# Substitutions in a Nanobody Against a PKD Domain-Containing Protein

## The target and its site

What is the target? It is a PKD domain-containing protein from Candidatus Kuenenbacteria bacterium RIFCSPHIGHO2_12_FULL_42_14, and the sequence shown may be one domain of it. PKD domains take their name from polycystin-1, the polycystic kidney disease protein.

Target sequence: MSDKVKFLEKPYLRLRKAEVKGNSVTIGIEKYVLYDFPLGSGKKADEDREALLHLVKDNFAILIDYWAVDWDYDGLTFKSQWQDLRGLGRKTKIVTTEKEHIYEKVGKHTIAVRVVDIFGNDATATMEVKI

What does the site look like? It combines helical residues, among them the target's Asp48, Glu50, Leu52, Leu55 and Ile62, with loops that carry Asn59, Arg86, Thr92, Lys93, Ile94, Ile118 and Phe119. Greasy patches therefore lie beside charged ones.

What is the binder? It is a nanobody, a single antibody domain that binds mainly through three loops, CDR1 to CDR3. Residues are numbered sequentially along each chain.

Starting design: QVQLQESGGGLVQAGGSLRLSCAASGRTSSIYLVGWFRQAPGTEREFVAAIIWRDGSTYYADSVKGRFTISIDKAKNTVYLQMNSLKPEDTAVYYCAALARDSSGKLKLYWGQGTQVTVSS

Folding the sequences together gives this model.
């Protein structure tokens, strides 16, 4: 029964603390961890988990297909205002992990970040900043 | 399922070069990435380098950056590890591993049997 129901494992997405300088905000992806590996128990599973951690732990950006930012998320609809894509064709490309934005309006802004990985999984995180 | 076979290991003097090959067969269209790992006796397996099958993006462990280059020949379903400026501490069994989906769609890690690299001083 359970093997017939395919759920994409939700990755863990953590954002860096926002860096605010006047009306400029820099955000970044601190951690993106894929828990999609159906690792059971036993020595083989532990070895595989250890190898997978090394593959993704310090270089999570290599797994990202694209990520996008909504600088004024309204809580309802994600509006991609900026994105970085892995790309197509011959270019070797790993996405960036941070982005700077300049707000023209003072006040509290909710930032939403969406990451989509090369496996087709996605994760969203939000943060608030005060300008 | 994916099968992997490493080759190209051997004995080489410090400062020398070797090229390892990792030939993939089976369900190669399901491969997302291939990595190289190494393990010396009495140590834990260490990550060396990885390449994304789709577009050839690469990354490396700090200990091998600038000396090792991973590459792919998709027509031959083969991943290479060019190892230059070899040091005695590079001595290990080198394994390739492929991250791919099995027939049920689950991500799995497939390993080769390994190839010995020995760097003499």
């Amino acid at each position: 029964m359970s093997d017939k129901v395919k759920f994409l494992e939700k990755p863990y997405l953590r954002l860096r603390k926002a860096e605010v300088k006047g009306n400029s905000v820099t955000i970044g992806i601190e951690k993106y961890v894929l828990y999609d590996f159906p690792l059971g128990s036993g020595k083989k599973a532990d070895e595989d988990r250890e190898a997978l951690l090394h593959l993704v732990k310090d270089n999570f950006a290599i797994l990202i297909d694209y990520w996008a930012v909504d600088w004024d998320y309204d809580g309802l609809t994600f509006k991609s205002q900026w994105q970085d894509l892995r790309g197509l064709g011959r270019k070797t490309k790993i996405v960036t992990t941070e982005k700077e934005h300049i707000y023209e309006k003072v006040g509290k802004h909710t930032i939403a970040v969406r990451v989509v990985d090369i496996f087709g999984n996605d994760a969203t995180a939000t943060m608030e900043v005060k300008i | 399922q994916v099968q992997l076979q490493e080759s190209g290991g051997g004995l080489v003097q410090a400062g020398g070069s070797l090229r390892l090959s990792c030939a993939a067969s089976g369900r190669t269209s399901s491969i997302y990435l291939v990595g190289w790992f190494r393990q010396a006796p009495g140590t834990e397996r260490e990550f060396v380098a990885a390449i994304i099958w789709r577009d050839g993006s690469t990354y490396y462990a700090d200990s091998v950056k600038g000396r090792f280059t991973i590459s792919i020949d998709k027509a031959k379903n083969t991943v290479y590890l060019q190892m230059n400026s070899l040091k005695p501490e590079d001595t290990a069994v080198y394994y390739c591993a492929a991250l791919a989906r099995d027939s049920s769609g689950k991500l799995k890690l497939y390993w080769g049997q390994g190839t010995q690299v020995t760097v003499s001083s």

How does it sit on the target? In CDR1, the binder's Tyr32 packs against the target's Ile118 and Leu33 against Leu55. In CDR2, Arg54 and Asp55 form salt bridges with the target's Asp65 and Arg86, while Tyr59 covers Asn59 and Ile62. In CDR3, Leu99 meets Leu52, Leu107 meets Phe119, and Leu109 lies on Asp48 and Leu52. The framework's Phe47 and Trp111 add contacts with the helices.

How is any of this known? No binding has been measured here: every structure and every effect below is a computed prediction.

## D55Y

What if the acidic Asp55 in CDR2 becomes an aromatic tyrosine?

Prediction: D55Y is predicted to diminish binding greatly, so the working design keeps Asp55. The aspartate packs on the target's Arg86 and forms a salt bridge with it. Tyr55 touches more residues, including Gly87, Leu88 and Thr92, and hydrogen-bonds to Asp65, but the pose shifts and the salt bridge is gone. Losing that charge pairing may cost more than the new contacts return.

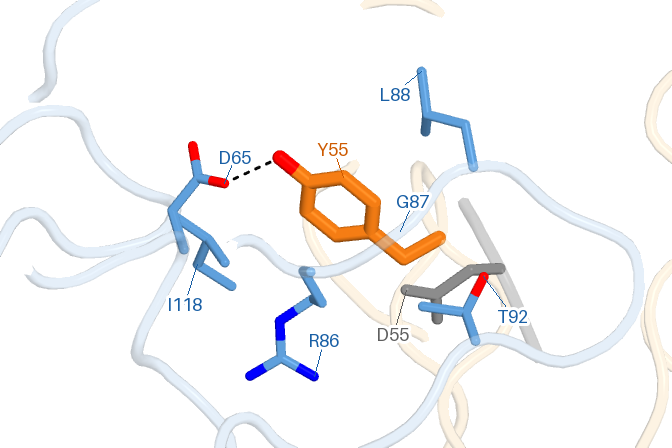
Close-up of D55Y with the target's Asp65, Arg86, Gly87, Leu88, Thr92 and Ile118; the old side chain is gray, the new one orange and the target blue. Dashes in these pictures mark polar contacts in a single prediction; the text follows the consensus of the predictions, so the two can differ.

## S57N with R101K

What do two mild polar changes do, S57N in CDR2 and R101K in CDR3?

Prediction: Predicted affinity is lower for this candidate, and neither substitution is kept. Ser57 only grazes the target's Arg86 and Ile94, and Arg101 has no lasting contact. Asn57 gains a hydrogen bond to Thr92, and Lys101 lightly touches Phe119. These small gains do not explain the loss, and the pair cannot be separated.

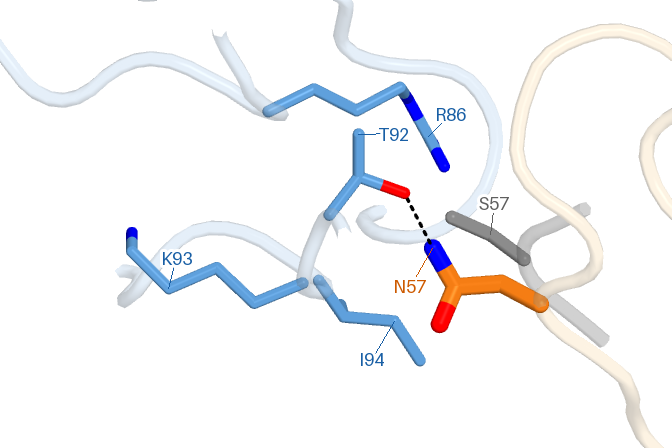
Close-up of S57N with the target's Arg86, Thr92, Lys93 and Ile94.

## L99F with S104D

Can CDR3 take a larger aromatic through L99F while S104D adds a negative charge?

Prediction: This pair is predicted to diminish binding by a wide margin, and the working design stands. Leu99 packs on the target's Leu52, while Ser104 makes no steady contact. The candidate has no reliably predicted placement, so its contacts cannot show which substitution does the harm.

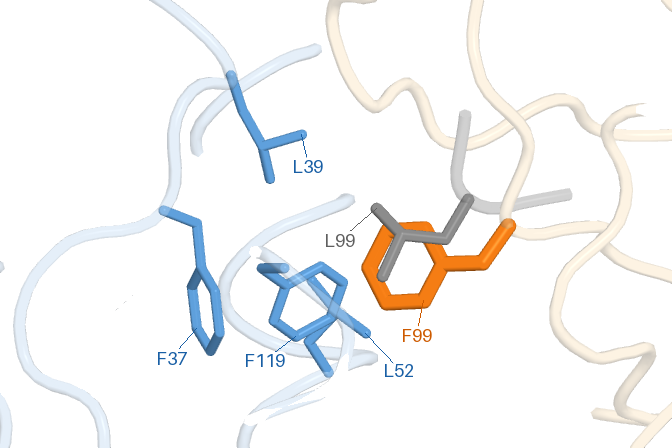
Close-up of L99F with the target's Phe37, Leu39, Leu52 and Phe119.

## Y32L with L99G

What follows from trimming two loops at once, with Y32L in CDR1 and L99G in CDR3?

Prediction: Much lower predicted affinity; both original residues stay. Tyr32 covers the target's Ile118 and Leu99 covers Leu52. Glycine has no side chain to cover Leu52, which may contribute, but the model does not settle on a dependable pose and the two effects remain entangled.

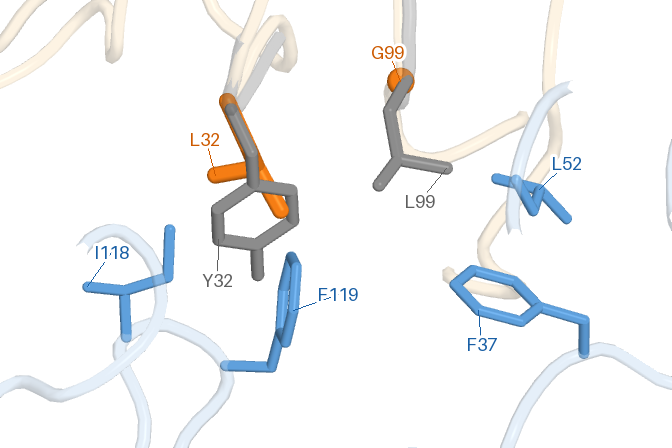
Close-up of Y32L and L99G, laid onto the earlier design's pose, with the target's Phe37, Leu52, Ile118 and Phe119.

## Y59L

Does position 59 in CDR2 need its aromatic ring, or will leucine do?

Prediction: Y59L leaves predicted binding essentially unchanged, and the working design retains Tyr59. Tyrosine packs on the target's Asn59 and Ile62; leucine keeps Asn59 but exchanges Ile62 for Leu55. One apolar contact replacing another may explain the near tie.

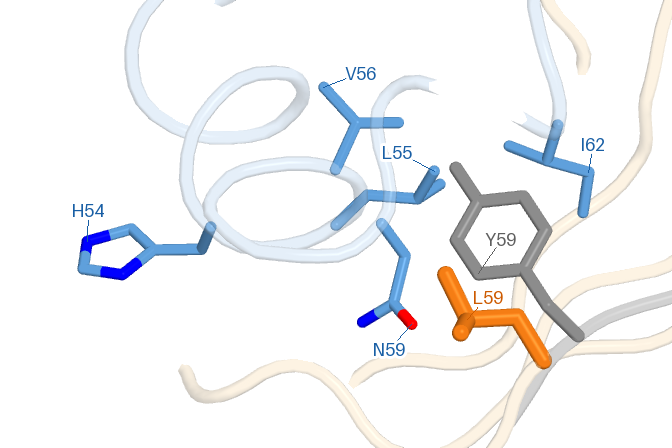
Close-up of Y59L with the target's His54, Leu55, Val56, Asn59 and Ile62.

## Y32D

What if Tyr32 in CDR1 gives way to a small, charged aspartate?

Prediction: Y32D is predicted to diminish binding severely, so Tyr32 remains. In the working design it packs against the target's Ile118. With aspartate, no trustworthy arrangement emerges. A likely reason is that a charged side chain is a poor partner for greasy Ile118.

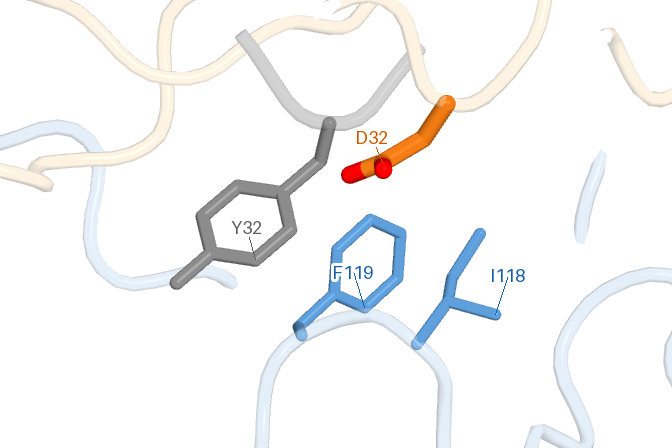
Close-up of Y32D with the target's Ile118 and Phe119.

## S104H with L107W

How does CDR3 respond when S104H is joined by L107W, which swaps leucine for a large aromatic?

Prediction: This candidate is predicted to boost binding, and both substitutions enter the working design. Leu107 packs on the target's Phe119 alone; Trp107 reaches Ile118 as well. Position 104 has no steady contact before or after. Elsewhere, Tyr32 gains Leu63 and Leu33 gains Ile62, while Leu99 loses its packing on Leu52. The broader tryptophan surface is a plausible source of the gain, though the pair was not split.

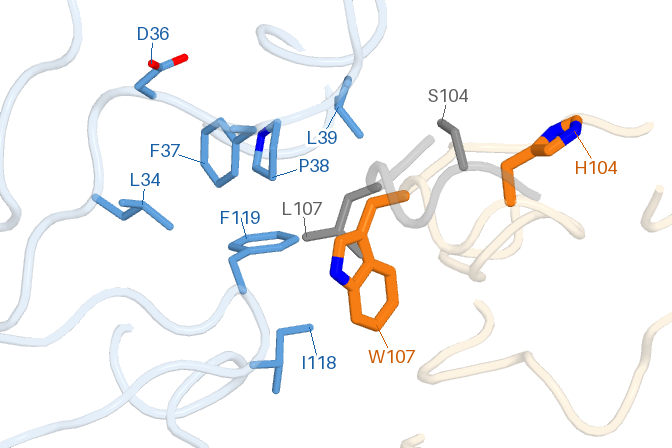
Close-up of L107W and S104H with the target's Leu34, Asp36, Phe37, Pro38, Leu39, Ile118 and Phe119.

## Y32I with D55P

Can two CDR positions do without their polar groups, through Y32I and D55P?

Prediction: Predicted affinity is lower, and neither substitution is carried forward. Tyr32 now hydrogen-bonds to the target's Arg86 and to the backbone of Ile62, while also packing on Leu63, Arg86 and Ile118. Ile32 only brushes Ile62, Arg86 and Ile118. Pro55 packs on Ile94 but gives up Asp55's salt bridge with Arg86, and the pose shifts. Lost polar contacts probably matter, but their shares are unknown.

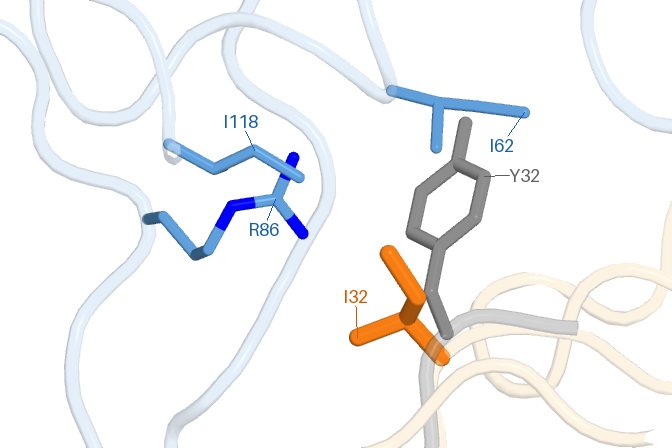
Close-up of Y32I, with the old binder laid onto the new pose, and the target's Ile62, Arg86 and Ile118.

## Y59M

With Trp107 in place, what does methionine do at position 59?

Prediction: Y59M is predicted to boost binding, so Met59 joins the working design. Tyr59 packs on the target's Asn59 and Ile62 and hydrogen-bonds to Arg86. Methionine keeps the packing and drops the hydrogen bond. Nearby, Tyr32 turns from Leu63 and Ile118 towards Ile62 and Thr92, and Ile52 gains Ile94. The apolar packing may therefore count for more here than the lost hydrogen bond.

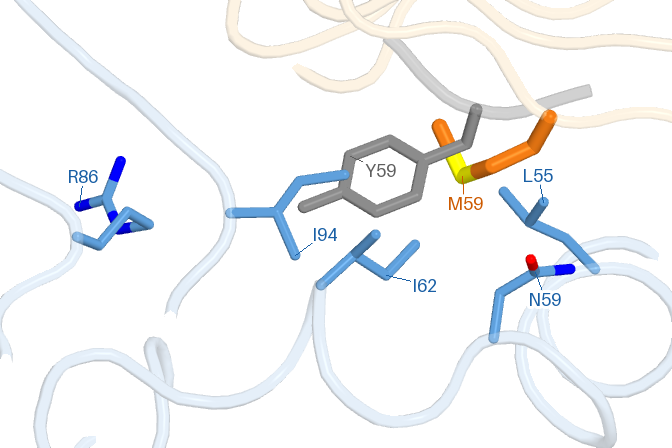
Close-up of Y59M with the target's Leu55, Asn59, Ile62, Arg86 and Ile94.

## M59I

Would isoleucine, also apolar but branched, serve as well as Met59?

Prediction: Predicted affinity is lower with M59I, and methionine stays. Ile59 holds on to the target's Asn59 and Ile62 and even adds Leu55, so its own contacts do not explain the drop. Around it, Tyr32 exchanges Ile62 and Thr92 for Ile118, and Leu33 loses Leu55.

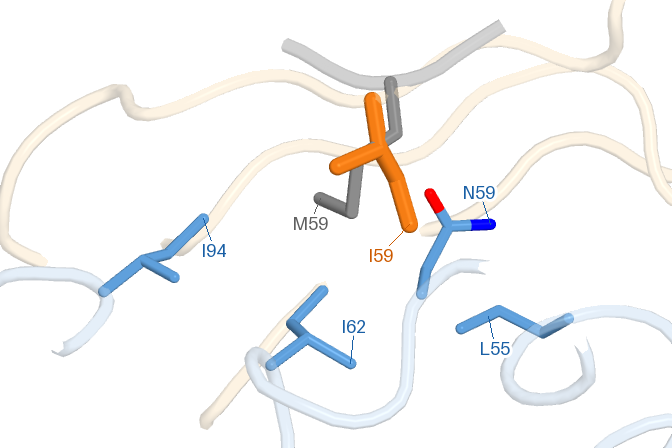
Close-up of M59I with the target's Leu55, Asn59, Ile62 and Ile94.

## I52Q

What if the greasy Ile52 in CDR2 becomes a polar glutamine?

Prediction: I52Q is predicted to boost binding and is adopted. Ile52 packs on the target's Ile94. Gln52 keeps that contact, adds packing on Thr92 and hydrogen-bonds to Thr92's backbone. Asp55 also gains a hydrogen bond to the backbone of Ile94, although Arg54 loses one to Gly89. Glutamine's ability to hydrogen-bond while still packing is a reasonable explanation.

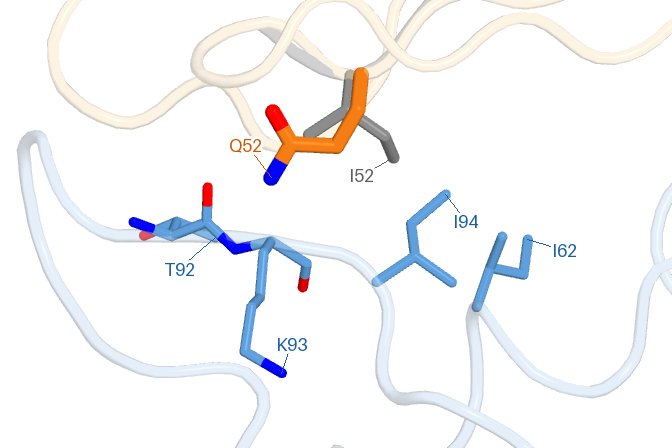
Close-up of I52Q with the target's Ile62, Thr92, Lys93 and Ile94.

## Y32S with D55I

How does the working design take Y32S, which shrinks a side chain, alongside D55I, which removes a charge?

Prediction: Far lower predicted affinity, and both substitutions are dropped. Tyr32 hydrogen-bonds to the backbone of the target's Ile62 and packs on Ile62, Arg86 and Thr92. Asp55 packs on Lys93 and hydrogen-bonds to Ile94's backbone. The candidate yields no dependable pose. Isoleucine's side chain cannot make that hydrogen bond, but the blame cannot be divided.

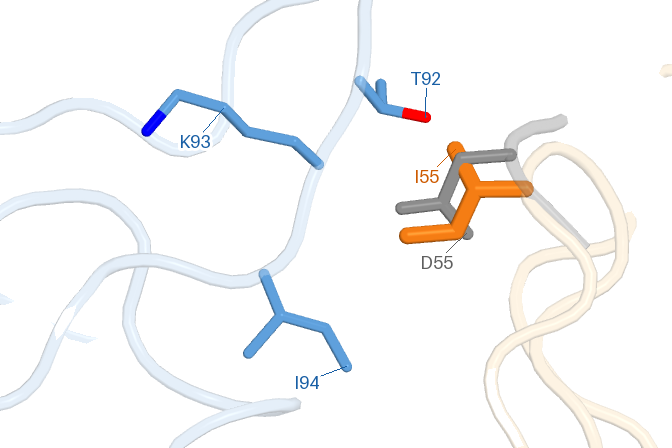
Close-up of D55I with the target's Thr92, Lys93 and Ile94.

## L99Y

Leu99 now only skims the target's Leu52 and Ile118; can a tyrosine make more of the spot?

Prediction: L99Y is predicted to diminish binding greatly, so leucine stays. Tyr99 actually packs on Leu52 and Phe119, more firmly than leucine does. Tyr32 and Gln52, however, both lose their packing on Thr92. The contacts do not account for so large a drop.

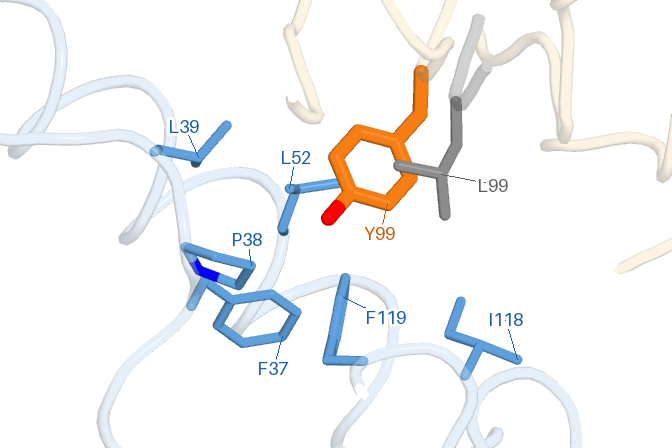
Close-up of L99Y with the target's Phe37, Pro38, Leu39, Leu52, Ile118 and Phe119.

## S57M with W107L

What happens when S57M enlarges a CDR2 side chain and W107L restores the starting leucine in CDR3?

Prediction: Together they are predicted to diminish binding sharply, and the working design keeps Ser57 and Trp107. Ser57 hardly contacts Ile94, whereas Trp107 packs on the target's Arg86, Ile118 and Phe119 and hydrogen-bonds to Ile118's backbone. The new pose is too uncertain to read. Leucine cannot make tryptophan's side-chain hydrogen bond, which may contribute, but S57M is not ruled out.

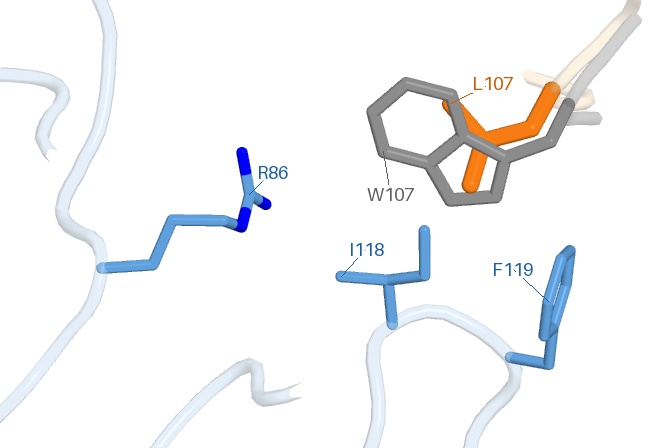
Close-up of W107L, laid onto the earlier design's pose, with the target's Arg86, Ile118 and Phe119.

## D55M with L109V

Can Asp55 become an uncharged methionine while L109V shortens a CDR3 side chain?

Prediction: Predicted affinity is much lower, and neither substitution is kept. Asp55 packs on the target's Lys93 and hydrogen-bonds to Ile94's backbone; Leu109 packs on Asp48, and its own backbone hydrogen-bonds to Lys44. No firm pose is found for the candidate. Methionine lacks aspartate's charge and hydrogen-bonding ability, a possible reason, but L109V may also contribute.

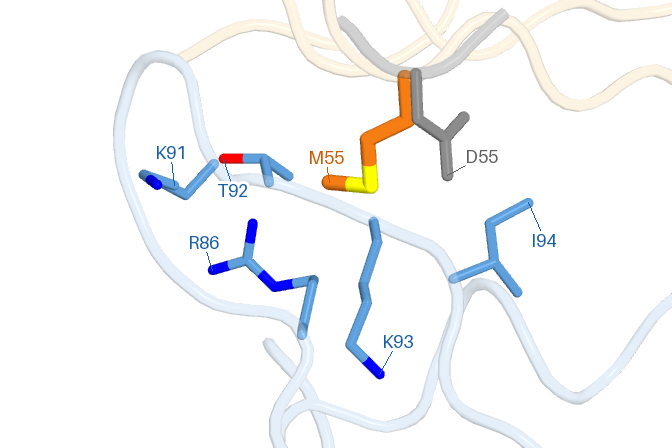
Close-up of D55M, laid onto the earlier design's pose, with the target's Arg86, Lys91, Thr92, Lys93 and Ile94.

## The final design

Which design ends up best? It is the one carrying S104H, L107W, Y59M and I52Q, with predicted affinity far higher than the start's.

Final design: QVQLQESGGGLVQAGGSLRLSCAASGRTSSIYLVGWFRQAPGTEREFVAAIQWRDGSTMYADSVKGRFTISIDKAKNTVYLQMNSLKPEDTAVYYCAALARDSHGKWKLYWGQGTQVTVSS

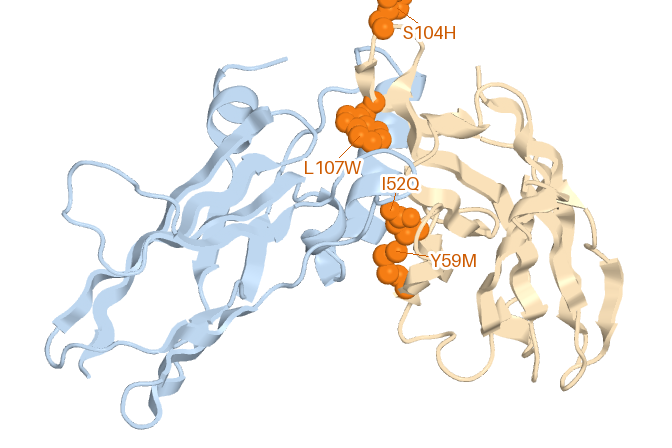
The whole final complex, with the target pale blue, the binder pale orange and the side chains that differ from the start as orange spheres.

## What this target wants from a binder

Which positions carry the interface, and what does each need? The predictions favor an acidic Asp55 beside the target's Arg86, Lys93 and Ile94. Tyrosine alone is much worse there, and proline, isoleucine and methionine also fare badly, though only in pairs. Tyr32 combines packing with hydrogen bonding near Ile62 and Arg86; aspartate fails there by itself, while leucine, isoleucine and serine fail alongside other changes.

At position 52, a side chain that both packs and hydrogen-bonds, such as glutamine, is favored by Thr92 and Ile94. At position 59, methionine suits Asn59 and Ile62 better than tyrosine or isoleucine; leucine merely matches tyrosine in the starting design. A broad aromatic at position 107 appears to suit Arg86, Ile118 and Phe119, although tryptophan was never tested alone.

What is best avoided? The predictions advise against replacing Leu99: tyrosine is harmful alone, and phenylalanine and glycine are harmful in pairs. Ser57 and Leu109 are safer left alone, though their changes were tested only in company. More contacts do not guarantee a better prediction, as D55Y and L99Y both show.